The binding site on this RelE/ParE family toxin, from a type II toxin-antitoxin system of Parabacteroides, mixes exposed leucines and tyrosines with charges of both signs. A binder has to cover the greasy surface without stranding a charge away from water or a partner.

Target sequence: MAKIIEWTPTAQHNIEQITFFYQPLSSLYTAKLIRLLKASIDLLETNPQLGFVEPLLESCQVCFRSLVVGYYKIVYWIDRDIIYIAHIFDCRQSPDKLKEIAN

Starting minibinder, 93 residues: MKTTKVRVFRKDDLLMIIVKIGGHTFTVSILLDDEDNGPLFYDPEHDGEGVTVEQIDDDLVYTFFDEDGEVIARLRLPADASETEEFEVVIEQ

Computed backbone of the complex, before any changes:
């Protein structure tokens, strides 16, 4: 069964931050990166368990999953027939910043 | 001679493969219609640039590197491969 993708405000902000940072450096790279991230998210519609259960967020009531795409983790959870995109996390940051999502 | 199973996920122009090589799991994502700069891929579990992808005829050839830059495997898969198949592929050294 196909799921419905819902972008949280935080995930939308993450995309905007990525665009704002990279667009002045290379508009071509930025377009490719954003397209790749969005295409990978769309793949979850028919492959909701493609991402691994996120071990850094195992203490949360919500079961977060992560799909690795380039430098980024697409952090999401599944609620019935909806996939919520919680965060697009740059893995070059400290892992401690990912744990802050749970707070 | 070693073989491995490769899982293939395809939607529109996106091709994603998942493969275990040398005890490590690689997830490689590419956009097939990008001719100017080739596929955009990176695997942070393997220090970023541990994989290159080259199209030869109708196939994609993935070359996997260790942290010293040495080739540890090559995989050759049809560019039109689909999710419904797992491939047993010979690991070349």
């Amino acid at each position: 069964m196909a799921k419905i993708i819902e972008w949280t405000p935080t995930a939308q902000h993450n995309i905007e931050q990525i665009t704002f940072f990279y667009q002045p450096l290379s508009s071509l790279y930025t377009a490719k990166l954003i397209r790749l991230l969005k295409a990978s998210i769309d793949l979850l519609e028919t492959n909701p368990q493609l991402g691994f259960v996120e071990p850094l967020l195992e203490s949360c009531q919500v079961c977060f999953r992560s799909l690795v795409v380039g430098y980024y983790k697409i952090v999401y959870w599944i609620d019935r027939d909806i996939i919520y995109i919680a965060h697009i996390f740059d893995c070059r940051q400290s892992p401690d910043k990912l744990k802050e999502i749970a707070n | 001679m070693k073989t491995t199973k490769v899982r293939v996920f395809r939607k529109d122009d996106l091709l994603m493969i998942i493969v275990k090589i040398g005890g490590h799991t690689f997830t490689v994502s590419i956009l097939l219609d990008d001719e100017d700069n080739g596929p955009l891929f990176y695997d942070p579990e393997h220090d970023g640039e541990g994989v290159t992808v080259e199209q030869i005829d109708d196939d994609l050839v993935y070359t996997f590197f260790d942290e010293d830059g040495e080739v540890i495997a090559r995989l050759r898969l049809p560019a039109d491969a689909s999710e419904t198949e797992e491939f047993e592929v010979v690991i070349e050294q």

All structures and outcomes here, whether gains, losses or ties, were computed rather than measured. Each variant was built on and compared with the reference, the best design up to that point.

## L31R+Y42W

Binder L31, on strand 3, lay against target R35 and L36, and binder Y42, in a loop, met target G70 and Y71. The modelled interaction got much weaker, and no reliable pose emerged. Arginine beside target R35 may have brought repulsion, though the bulky tryptophan could share the blame.

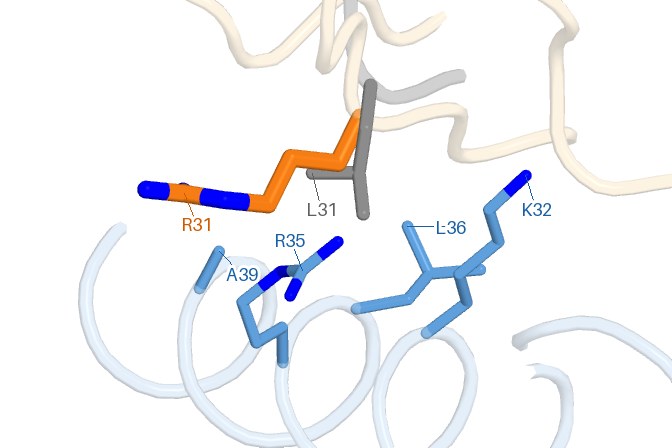
L31R near target K32, R35, L36 and A39, with the old side chain gray, the new one orange and target residues blue. In every panel, a dashed line is a polar contact in that particular model; the discussion ignores those that don't recur across predictions.

## M16L+E83K

On strand 2, binder M16 rested on target L43 and L67, while binder E83 had no lasting partner. The pair was predicted to be harmful, and the binder could not be placed with confidence. Branched leucine may fit poorly where flexible methionine did, but its effect was not isolated.

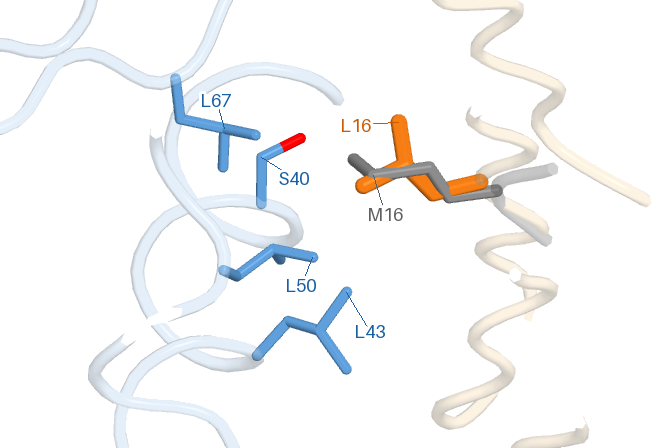
M16L among target S40, L43, L50 and L67.

## P39D+F87V

Neither P39 nor F87, on binder strands 4 and 8, touched the target steadily. The modelled interaction got stronger, and both edits entered the reference. Binder D39 only grazed target K32, and V87 made no steady contact. Nearby, binder D36 gained a salt bridge to target K32, and binder F41 replaced L40 against target L36. Removing proline may have let strand 4 settle differently, although either edit could be responsible.

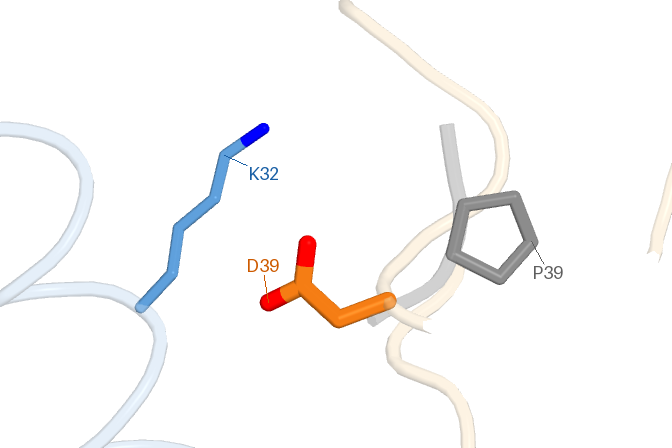
P39D beside target K32.

## S29L+E83N

Binder S29, on strand 3, lightly touched target L36, S40, V68 and V69, and loop residue E83 now brushed target N47. This variant was predicted to be very harmful and gave no dependable pose. With so many close neighbours, binder position 29 may lack room for leucine.

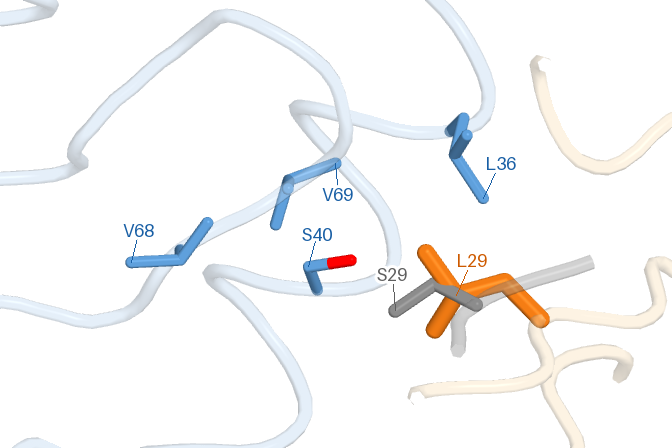
S29L among target L36, S40, V68 and V69.

## M16L+E83A

These edits replaced the methionine against target L43 and L67 and the glutamate skimming target N47. A much weaker modelled interaction followed, with no trustworthy pose. Both variants containing M16L lost ground, suggesting a preference for methionine, but both also removed binder E83.

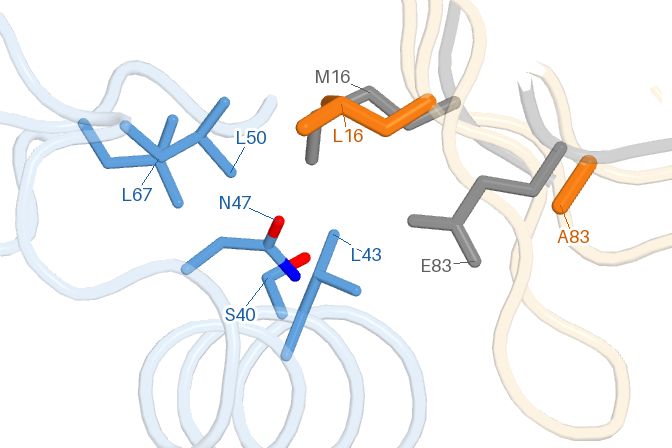
M16L+E83A with target S40, L43, N47, L50 and L67.

## T25V+Y42F

Binder T25, on strand 3, had no steady contact, and binder Y42 leaned on target Y71. The edits were predicted to be harmless but were not kept. V25 stayed out of contact, F42 just reached target L36, and binder K11 lost its packing on target D42. The tyrosine hydroxyl appeared dispensable.

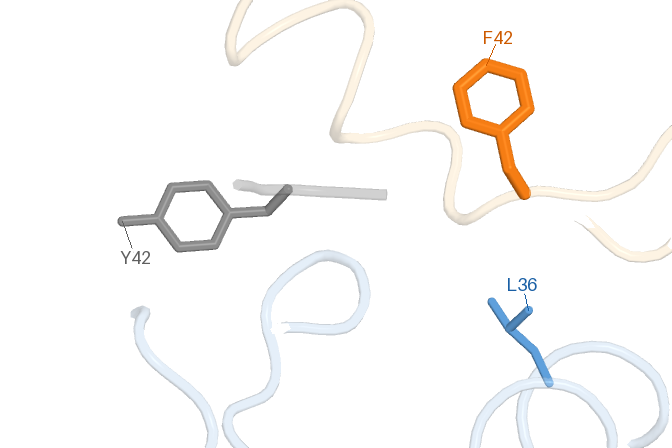
Y42F near target L36, with the old binder laid onto the new pose.

## T27S+Q55R

Binder T27, on strand 3, grazed target V68, while Q55, on strand 5, had no regular partner. The modelled interaction was essentially unchanged, and the reference stood. S27 hydrogen-bonded to the backbone of target V68, binder I18 met target L50, and R55 remained unengaged. A new hydrogen bond may gain little when it replaces one to water.

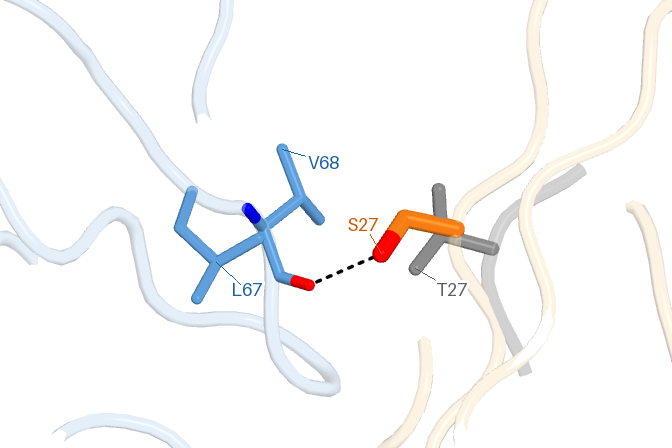
T27S beside target L67 and V68.

## R10E+Y42I

Binder R10, on strand 1, made slight contact with target L43, and binder Y42 lay on target Y71. The modelled interaction weakened. Neither new residue held a target contact. Since phenylalanine had been tolerated, binder position 42 may prefer a ring, though the charge reversal could also have mattered.

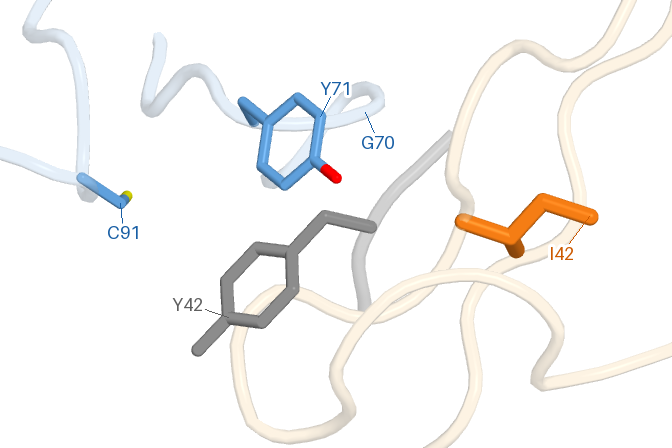
Y42I near target G70, Y71 and C91.

## L14F+L31M

Binder L14, on strand 2, covered target A39 and L43, and binder L31 covered target R35 and L36. Together the edits were predicted to be harmful. F14 additionally reached target L36 and S40, and M31 kept leucine's partners, but binder K11 stopped packing on target D42. That loss had been tolerated before, so the contacts do not readily explain the result.

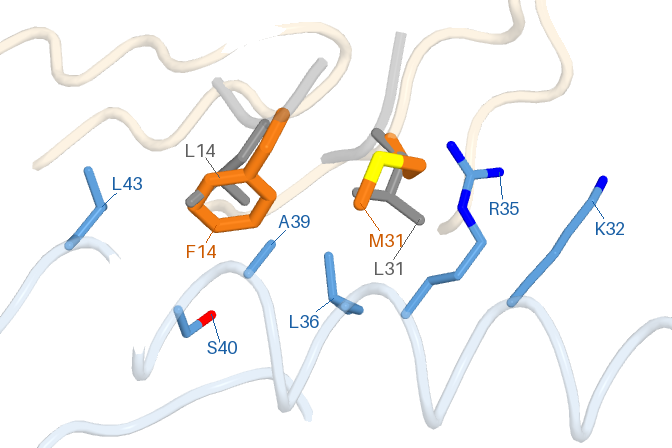
L14F+L31M against target R35, L36, A39, S40 and L43.

## L31Q+F41Y

Binder L31 and F41 shared target L36, also touching target R35 and L33 respectively. The modelled interaction became far weaker, leaving the pose uncertain. Both edits added polar groups at a hydrophobic patch, where shedding their water was probably costly.

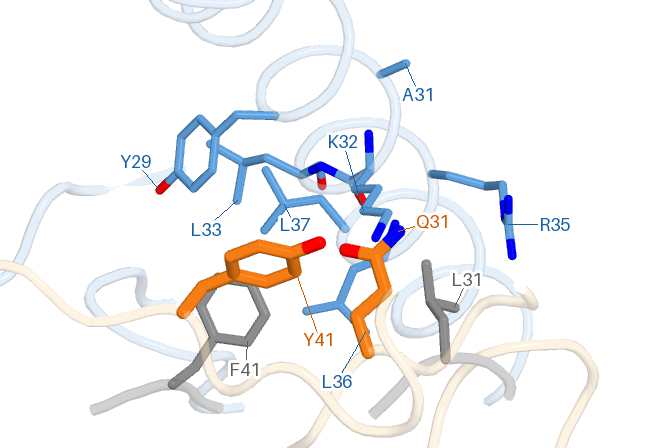
L31Q+F41Y near target Y29, K32, L33, R35 and L36, with the variant laid onto the earlier design's pose.

## D13A+L31V

Binder loop residue D13 formed a salt bridge with target R35, and binder L31 sat against target R35 and L36. The change was predicted to be very harmful, and no convincing pose was found. Removing the charge and shortening the leucine may have loosened two holds on the same arginine.

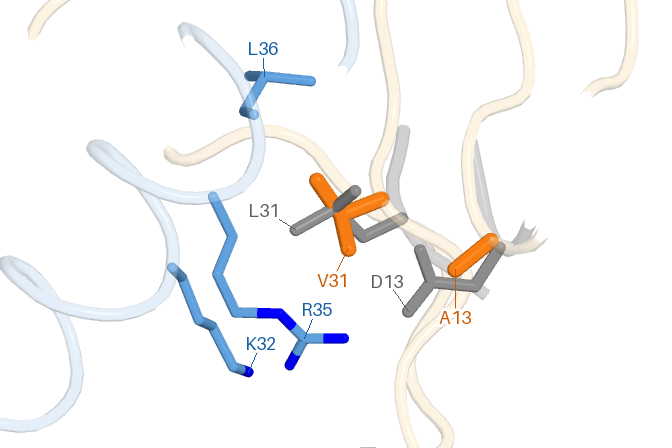
D13A+L31V beside target K32, R35 and L36.

## D13E+T27S

Binder D13 paired with target R35, and binder T27 skimmed target V68. The predicted effect was neutral, so neither edit was retained. E13 scarcely reached the arginine, and S27 again bonded to the backbone of target V68. Binder I18, D43 and H46 gained contacts with target L50, R92 and Y71 respectively, while binder K11 left target D42. Gains and losses may have cancelled.

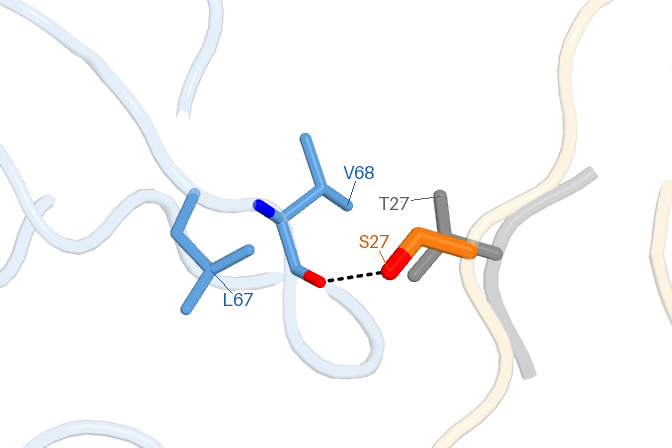
T27S next to target L67 and V68.

## I30V+D43L

Binder I30, on strand 3, brushed target L36, and binder loop residue D43 brushed target G70. The modelled interaction got much stronger, making this variant the reference. V30 remained marginal, but binder L43 nestled among target L33, L36, G70, Y71 and Y72. Binder P44 gained a backbone-to-backbone hydrogen bond with target Y71, binder H46 packed on that tyrosine, and binder I18 met target L50. Replacing a carboxylate with leucine probably let the loop settle onto this nonpolar patch, although D43L was never tested alone.

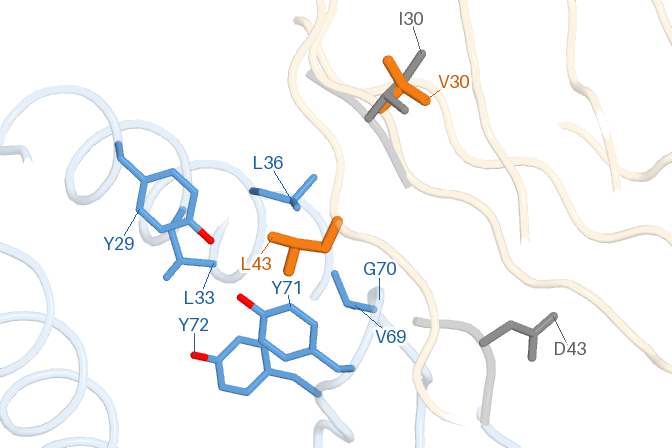
I30V+D43L with target L33, L36, G70, Y71 and Y72, the old binder laid onto the new pose.

## R7F+F41L

Binder R7, on strand 1, grazed target L50, while binder F41 now spanned target Y29, K32, L33 and L36. The pair was predicted to be very harmful. Neither replacement kept a steady contact, and binder I18, L31 and L43 lost target L50, K32 and Y71 respectively. The phenyl ring may have braced the surrounding interface in a way the smaller leucine could not.

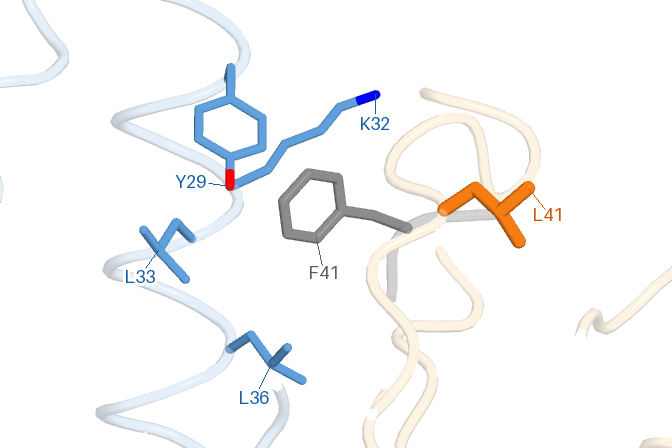
F41L near target Y29, K32, L33 and L36.

## S29A+L31F

Binder S29 lightly met target L36, S40 and V69, and binder L31 pressed on target K32, R35 and L36. The modelled interaction weakened sharply. A29 only grazed target V69, and F31 traded target K32 for A39. Binder I18 lost target L50, and binder H46 lost target Y71 and its hydrogen bond to target C91. The larger ring may have shifted the binder, though losing serine's hydroxyl could have contributed.

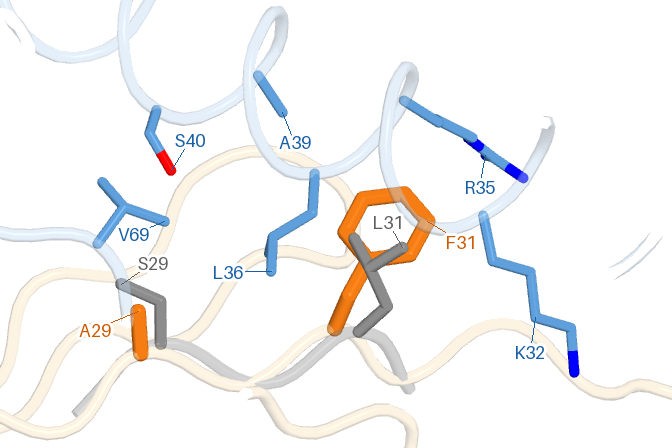
S29A+L31F with target K32, R35, L36, A39, S40 and V69.

## K11E+L14E

Binder K11 lay along target D42 and L43 and formed a salt bridge with target E45, while binder L14 covered target A39, S40 and L43. These edits were predicted to be very harmful, and the pose became unreliable. E11 was probably repelled by the target's acids, and E14 would have put a charge on nonpolar surface.

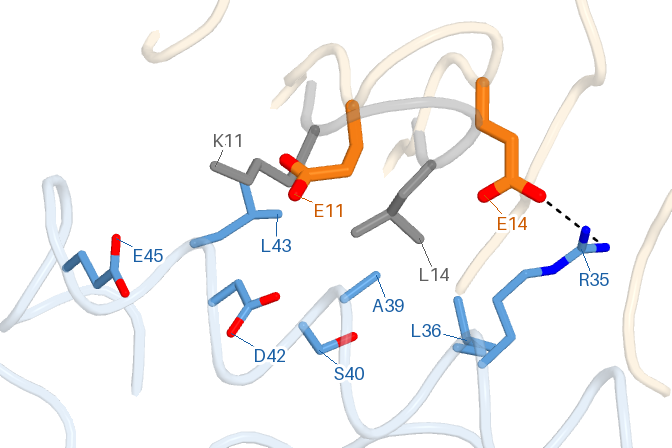
K11E+L14E near target A39, S40, D42, L43 and E45.

## The final design and what the target favors

The best design carried I30V+P39D+D43L+F87V. Its modelled interaction was much stronger than the starting design's, and its interface was predicted with confidence.

Final sequence: MKTTKVRVFRKDDLLMIIVKIGGHTFTVSVLLDDEDNGDLFYLPEHDGEGVTVEQIDDDLVYTFFDEDGEVIARLRLPADASETEEVEVVIEQ

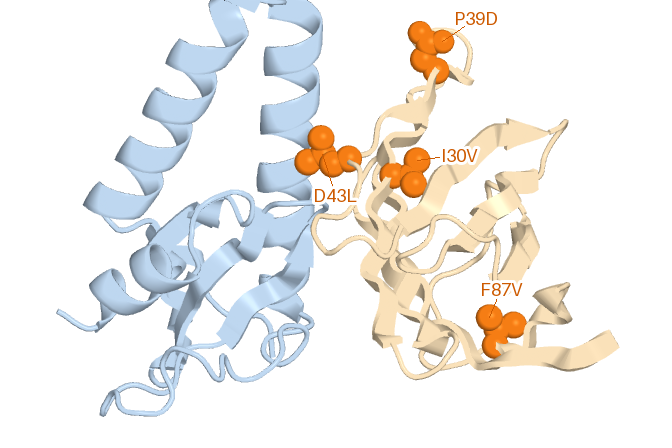
The final complex, with the target pale blue, the binder pale orange and side chains that differ from the start as orange spheres.

The predictions favored a closely fitted hydrophobic centre. Binder F41 and L43 supplied a ring and an aliphatic chain around target L33 and L36, with binder P44 and H46 holding the loop against target Y71. Leucine suited binder positions 14 and 31 along the target helix, and binder F9 and M16 helped cover target L43. At the rim, binder D13 and D33 paired with target R35, binder D36 with target K32, and binder K11 with target E45.

Because edits came in pairs, preferences at single positions remain inferences. Every variant that replaced binder L31 fared worse. The predictions also argued against leucine at binder positions 16, 29 or 41, added polarity or bulk on the helix-facing leucines, and like charges facing each other at the rim.